Client: The target is trigger factor from Pseudomonadota, with this sequence: MNAQHPVPPARKLADFEGHWSLTRDIVHENGPPAFFEGEAHWTPQGDNLAYLEAGLLTVKGLAPIQGERRYLWGPDLTVYFEDGRVFHHVPARGGPVSHWCDPDQYDGRYDFTHWPSFEVEWQVSGPRKAYRMTSTYRRV
The starting nanobody is: QVQLQESGGGLVQPGGSLRLSCAASGDVPSILIKGWYRQSPGKQRELVATINRGGKTQHVYSVKGRFTISRENAKNAWYLQMNSLKPEDTGVYYCHAIDNRFEQSWGQGTQVTVSS

The two are predicted to dock like this:
């Protein structure tokens, strides 16, 4: 008789609210590796959370690059770009996601097994890009 | 998204000059860093030069004084003027961009061959 695997807790939008440290390793197939270090914030905006990450990107040989990314997270864990188009749906228990951005394929995975720390991985492939991006979030 | 296309490579004698062009399309206003990389045979792709949104340039030591990055924002283009070319400059040259979401975009590459 096989033992049932424990089912991970389902995350709700409110679980993300607040301030997080963020590190991101970026590995390119045919380019220099990059590293991002900064903070991520989910802040209330109506029934949604506005996501903002900000920090410094390091690419060997370049001066550090200050940058930011913004998304909107809805109560069903749908993530939207700033212009309102759907990016992806976060699986509440973690697991795979995907997004097609012609001509590139984005295959992602959320890992909530070490909550409140969590990881998000994206593998991006297309005619002129191939990279893997691993983001680690920790509560501040 | 940003798409990049290089042109201007070729065969040239030592001491000669070439001008590479990068044409960009898509969300070009989102680009923070525009650049050029090169890959010599058997080596990893390496940085050559960058220009940021404010117009500040950076060139690696091996090309300083010989290569100049420039841009034409109205044409969504940037360039690499390569003077006093040496056989060591032989390789495939790629234009490169980093946008405000930290996405990196690459062109297909253009061959530069410096041979006597």
């Amino acid at each position: 008789m096989n033992a049932q695997h424990p089912v991970p807790p389902a995350r709700k939008l409110a679980d993300f609210e607040g301030h997080w440290s963020l590190t991101r390793d970026i590995v390119h197939e045919n380019g220099p590796p990059a590293f991002f270090e900064g903070e991520a914030h989910w802040t209330p905006q109506g029934d949604n959370l506005a996501y903002l990450e900000a920090g410094l990107l390091t690419v060997k040989g370049l001066a550090p690059i200050q940058g930011e990314r913004r998304y909107l997270w809805g109560p069903d864990l749908t993530v939207y770009f700033e212009d309102g188009r759907v990016f992806h749906h976060v699986p509440a228990r973690g697991g795979p996601v995907s997004h097609w951005c012609d001509p590139d394929q984005y295959d992602g995975r959320y890992d909530f097994t070490h909550w409140p720390s969590f990881e998000v991985e994206w593998q991006v492939s297309g005619p002129r890009k191939a990279y893997r991006m691993t983001s680690t979030y920790r509560r501040v | 998204q940003v798409q990049l296309q290089e042109s201007g490579g070729g065969l040239v004698q030592p001491g000669g000059s070439l001008r590479l062009s990068c044409a960009a399309s898509g969300d070009v206003p989102s680009i923070l860093i525009k650049g050029w990389y090169r890959q010599s045979p058997g080596k990893q792709r390496e940085l050559v030069a960058t220009i940021n949104r404010g117009g500040k340039t950076q060139h690696v030591y091996s090309v300083k004084g010989r290569f100049t990055i420039s841009r034409e924002n109205a044409k969504n283009a940037w360039y690499l003027q390569m003077n006093s070319l040496k056989p060591e400059d032989t390789g495939v040259y790629y234009c490169h961009a980093i946008d405000n979401r930290f996405e990196q975009s690459w062109g297909q590459g253009t061959q530069v061959t410096v041979s006597s």

Consultant: Every structure and every effect on binding here is a computational prediction, not a measurement.

Client: Numbering each chain sequentially, what consequence does N to R at position 100 of the binder have for binding?

Consultant: Essentially none is predicted, so the parent sequence, the best design so far, stays. In CDR3, N100 only grazes the target's E68 and R69. Arginine makes a backbone-to-backbone hydrogen bond with E68, and the binder's R101 gains a hydrogen bond to the target's Y71, but these bring no clear benefit.

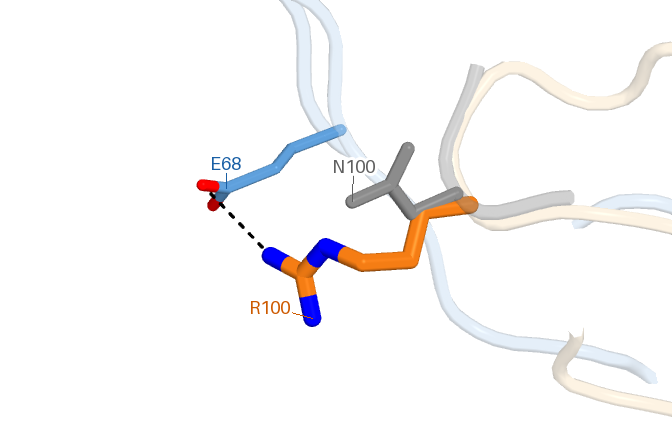
N to R at position 100 beside target E68, with the old side chain gray, the new one orange and the target blue. The close-ups each come from a single predicted structure, whose polar contacts are dashed; the text goes by what most predictions agree on, which may be fewer bonds.

Client: Identify the impact of L to M at position 32.

Consultant: Predicted binding strength decreases, so leucine stays. This CDR1 residue rests against the target's I65, while the methionine variant has no reliable modelled placement. A longer, more flexible chain may fit less well here.

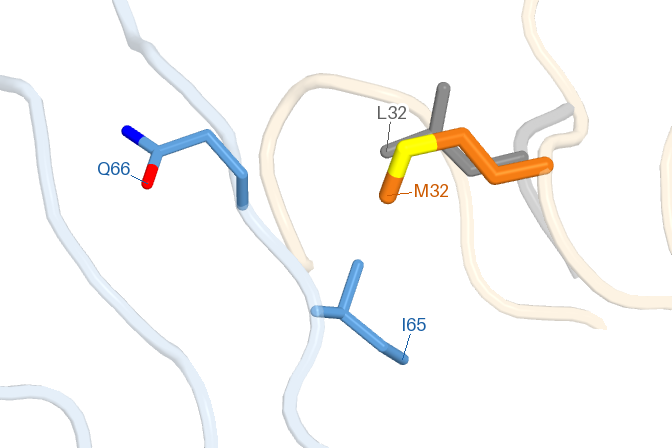
L to M at position 32, with target I65 and Q66.

Client: Could F to L at position 102 cost the binder some of its grip?

Consultant: No, the predicted grip tightens greatly, and this variant becomes the parent sequence. In CDR3, F102 lies against the target's F36, L57, G67 and R69. Leucine gives up R69, keeps the rest and adds I65 and Q66. The binder also gains hydrogen bonds from Q5 to the target's R128, and from the backbones of N100 and R101 to the target's E68 and R69. Perhaps the smaller hydrophobic side chain lets the loop settle closer to that strand.

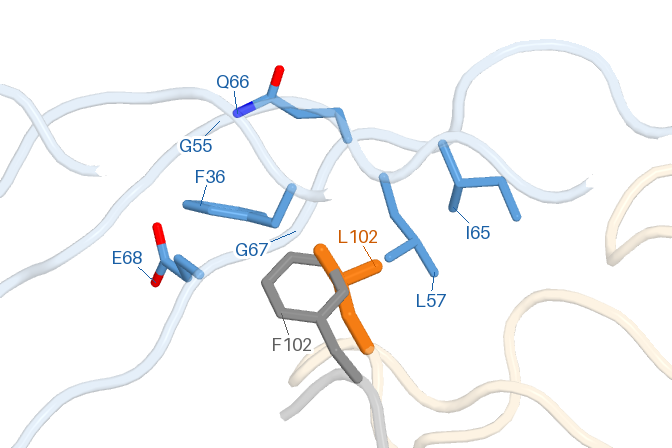
F to L at position 102, with target F36, L57, I65, Q66 and G67.

Client: Does L to I at position 32 weaken or strengthen binding?

Consultant: It weakens predicted binding, and the swap is dropped. In this parent sequence leucine only brushes the target's I65 and Q66, as does isoleucine, but the binder's N100 loses its backbone bond to the target's E68. Branching nearer the backbone may disturb the neighbouring loop.

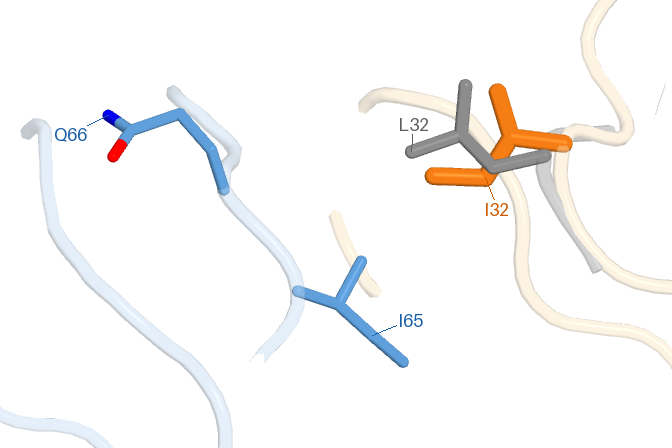
L to I at position 32, with target I65 and Q66.

Client: What does R to L at position 101 do to binding?

Consultant: Computed binding becomes much weaker, so arginine stays. In CDR3, R101 lies along the target's R69 despite their like charges, bonds to it through the backbone, and hydrogen-bonds to the target's Y71. Leucine, with no polar tip, keeps only the backbone bond. The binder's Q58 and N100 also lose their bonds to the target's G61 and E68.

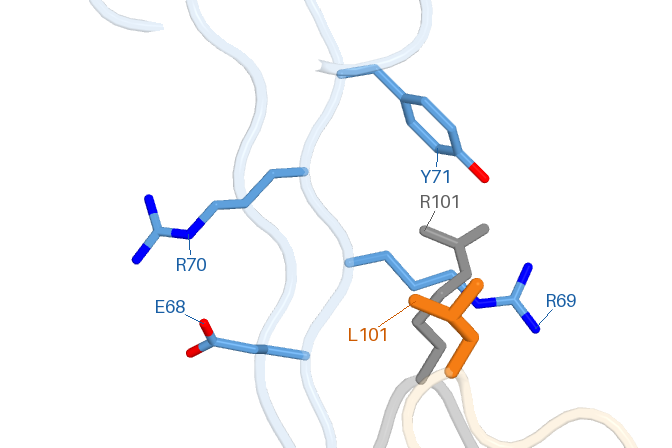
R to L at position 101, with target E68, R69, R70 and Y71.

Client: What is the impact of L to E at position 102?

Consultant: Predicted binding strength falls sharply, and leucine is kept. It nestles among the target's F36, L57, I65, Q66 and G67, whereas the glutamate variant cannot be placed with confidence. Burying a charge in this largely hydrophobic patch is probably costly.

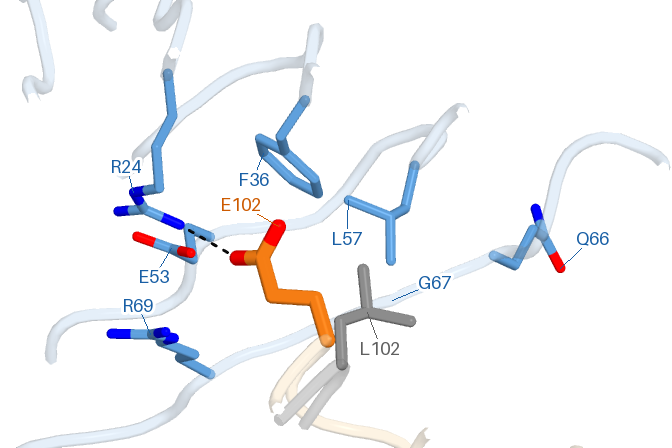
L to E at position 102, with target F36, L57, Q66, G67 and R69.

Client: Could Q to G at position 58 loosen the binder's hold?

Consultant: No, the modelled hold stays about as before, and the parent sequence is unchanged. In CDR2, Q58 hydrogen-bonds to the backbone of the target's G61, while glycine makes no lasting contact. That bond appears dispensable.

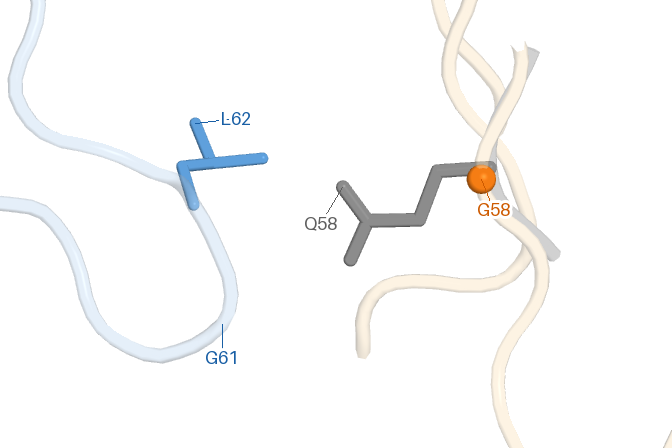
Q to G at position 58, with target G61 and L62.

Client: Does R to I at position 101 weaken or strengthen binding?

Consultant: It is predicted to weaken binding greatly, so it is not carried forward. Isoleucine keeps both the backbone bond and the packing with the target's R69, but cannot hydrogen-bond to the target's Y71. Packing alone seems unable to replace arginine's polar reach.

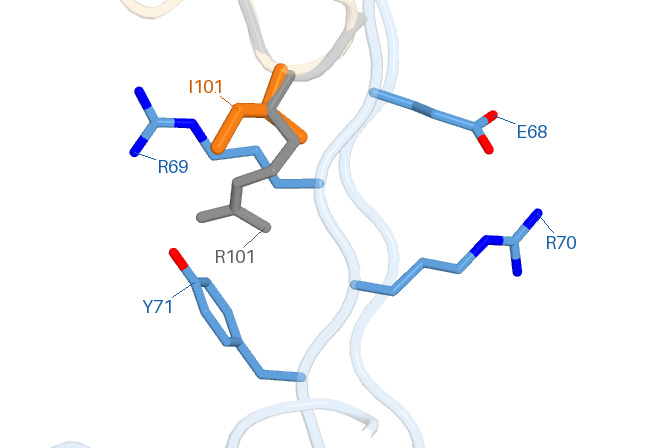
R to I at position 101, with target E68, R69, R70 and Y71.

Client: What consequence does I to F at position 98 have?

Consultant: Binding is expected to become much weaker, so isoleucine stays. This CDR3 residue sits against the target's I65, and phenylalanine leaves no dependable bound arrangement. The ring may be too bulky for the space, though there are no contacts to confirm that.

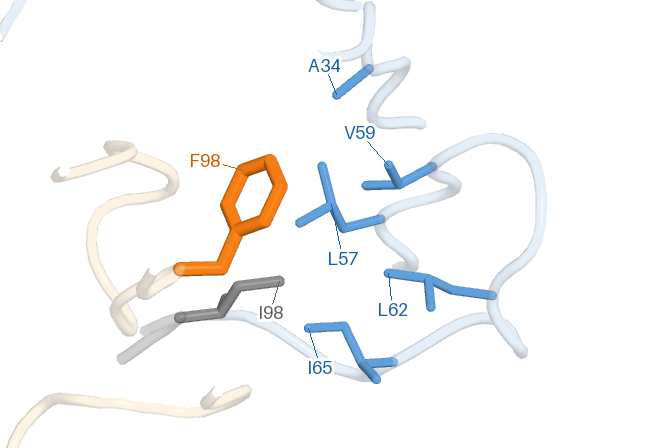
I to F at position 98, with target L57, V59, L62 and I65.

Client: Identify the impact of Q to F at position 104.

Consultant: Predicted binding strength increases, making this variant the parent sequence. In CDR3, Q104 touches and hydrogen-bonds to the target's H28. Phenylalanine gives up that bond but spreads across the target's H28, P32, L57 and V59. Covering this mostly nonpolar surface apparently outweighs losing both the bond and the contact between the binder's I98 and the target's I65.

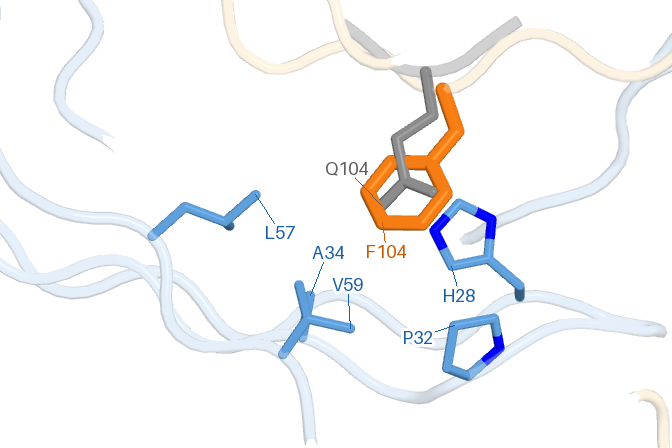
Q to F at position 104, with target H28, P32, L57 and V59.

Client: Could L to A at position 102 cost some grip?

Consultant: Yes, the predicted grip loosens, so leucine remains. Alanine still meets the target's F36 and L57 but no longer reaches I65 or G67. The binder's I98 regains contact with I65, while its E103 loses a salt bridge to the target's K129. A methyl group probably underfills the patch.

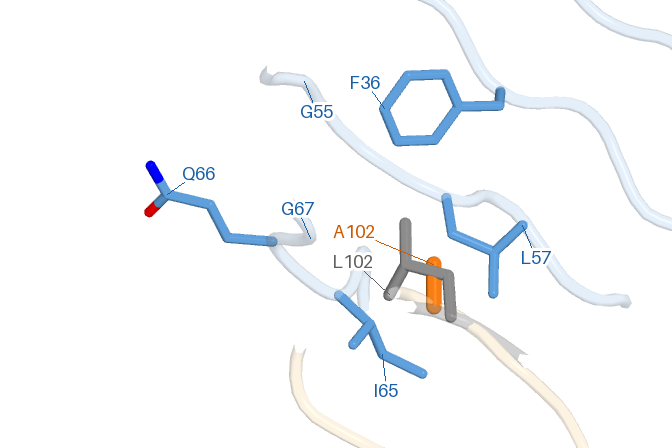
L to A at position 102, with target F36, L57, I65 and G67.

Client: Does R to D at position 101 weaken or strengthen binding?

Consultant: It weakens computed binding greatly, and the swap is set aside. A negative charge might seem a good partner for the target's R69, yet aspartate only skims that residue and the target's E68, losing arginine's bonds to R69 and Y71. The binder's N100, L102 and F104 also lose their respective links to the target's E68, I65 and P32. Reach seems to matter more than opposite charge.

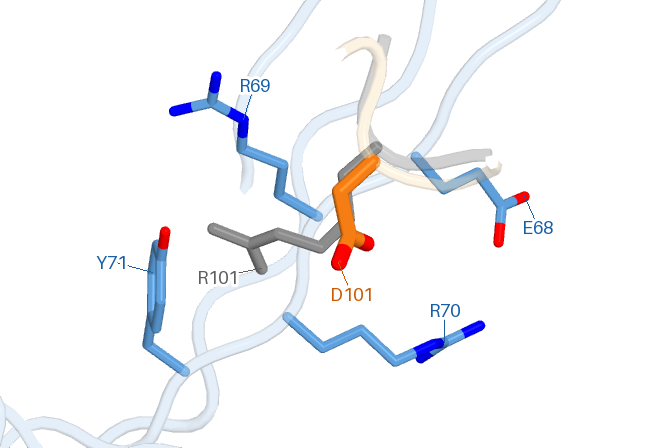
R to D at position 101, with target E68, R69, R70 and Y71.

Client: What follows for binding from R to Y at position 101?

Consultant: Predicted binding becomes much weaker, so the parent sequence keeps arginine. Tyrosine retains the backbone bond to the target's R69, but neither the packing against it nor the bond to the target's Y71. The binder's F104 also slips off the target's P32. A rigid ring probably cannot follow the path of arginine's flexible chain.

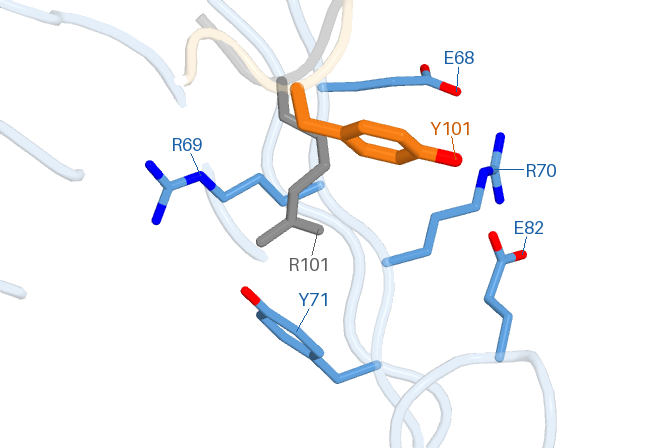
R to Y at position 101, with target E68, R69, R70, Y71 and E82.

Client: What is the impact of N to R at position 100 on the current parent sequence?

Consultant: Predicted binding strength increases, and this variant becomes the parent sequence. Either residue makes the same backbone bond with the target's E68, so the contacts do not explain the gain. The swap is about neutral in the starting design, which suggests that its value depends on the binder's L102, F104 or both.

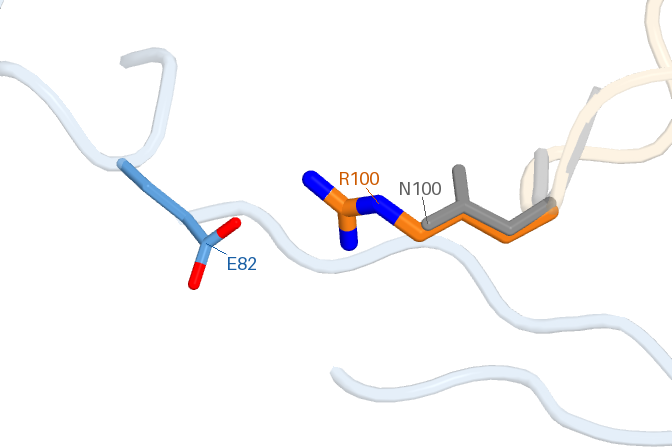
N to R at position 100, with target E82.

Client: Could L to F at position 32 cost the binder some of its hold?

Consultant: Yes, the modelled hold loosens greatly, and leucine is retained. Both residues make only glancing contact with the target's I65 and Q66, which leaves the loss unexplained. Leucine's shape may matter for supporting the binder's own loops.

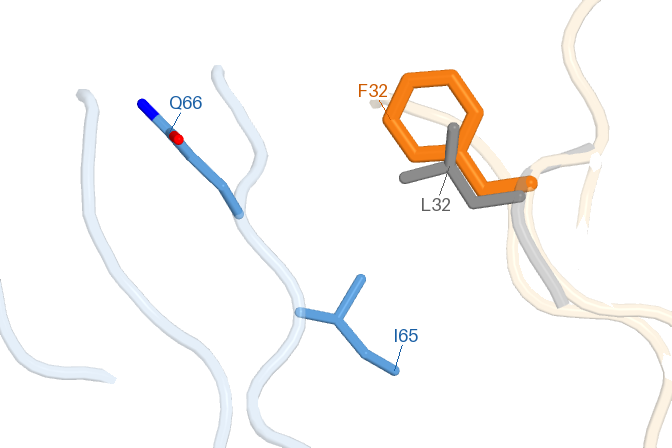
L to F at position 32, with target I65 and Q66.

Client: Does T to I at position 57 weaken or strengthen binding?

Consultant: Neither; predicted binding is about steady, and the swap is not adopted. This CDR2 position has no persistent contact with the target as threonine or isoleucine, so the added hydrophobic surface presumably finds no partner.

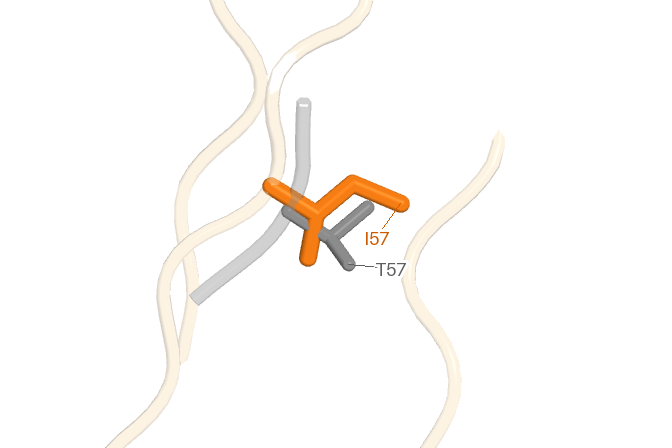
T to I at position 57, with no target residue close enough to draw.

Client: What consequence does K to S at position 56 have?

Consultant: Essentially none is predicted, so the parent sequence stands. Neither lysine nor serine engages the target steadily from this CDR2 position, suggesting that the positive charge contributes little.

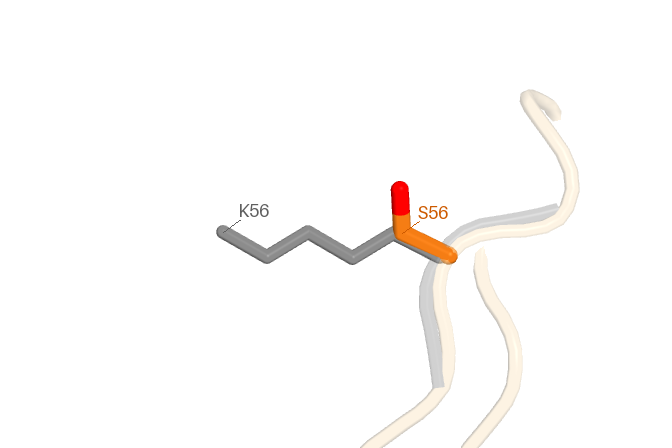
K to S at position 56, with no target residue close enough to draw.

Client: Which design comes out best overall?

Consultant: The one combining F to L at position 102, Q to F at position 104 and N to R at position 100. It is predicted to bind far better than the start, with a confidently modelled interface. Its sequence is: QVQLQESGGGLVQPGGSLRLSCAASGDVPSILIKGWYRQSPGKQRELVATINRGGKTQHVYSVKGRFTISRENAKNAWYLQMNSLKPEDTGVYYCHAIDRRLEFSWGQGTQVTVSS

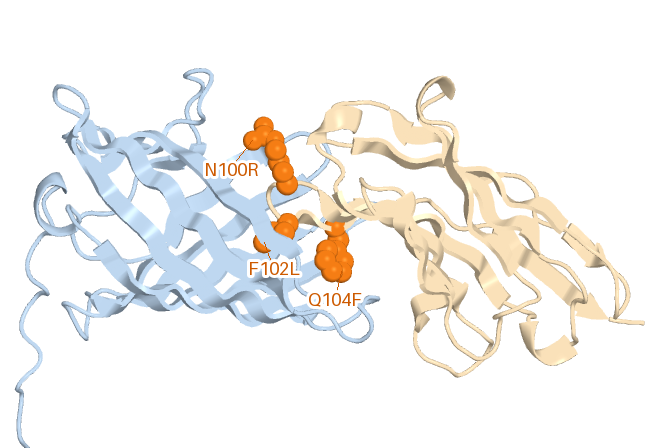
The final complex, with the target pale blue, the binder pale orange and the side chains that differ from the start as orange spheres.

Client: What does this target want from a binder?

Consultant: The predictions favor a CDR3 that hydrogen-bonds through its backbone to the target's strand at E68 and R69 while covering the nonpolar surface around the target's L57. At binder position 102 that means a medium hydrophobic side chain, with leucine ahead of phenylalanine, alanine and glutamate. At 104, an aromatic ring does better than glutamine's hydrogen bond. Position 101 favors arginine, the only residue tried there that bonds to the target's Y71, and arginine at 100 helps with L102 and F104 in place.

Around these, the binder's E103 forms salt bridges with the target's R69 and K129, and its I33 and I98 meet the target's I65. The binder's Y37 and W106 cover the target's P32, its R45 bonds to the target's N30, and its L47 and T50 lie against the target's L62. Of these supporting positions only 98 is varied, so the others' preferences remain open.

The predictions argue against replacing the binder's R101 with leucine, isoleucine, aspartate or tyrosine, enlarging I98 to phenylalanine, or trading L32 even for a similar hydrophobic residue. The swaps at 56, 57 and 58 are tolerated but offer no clear predicted gain.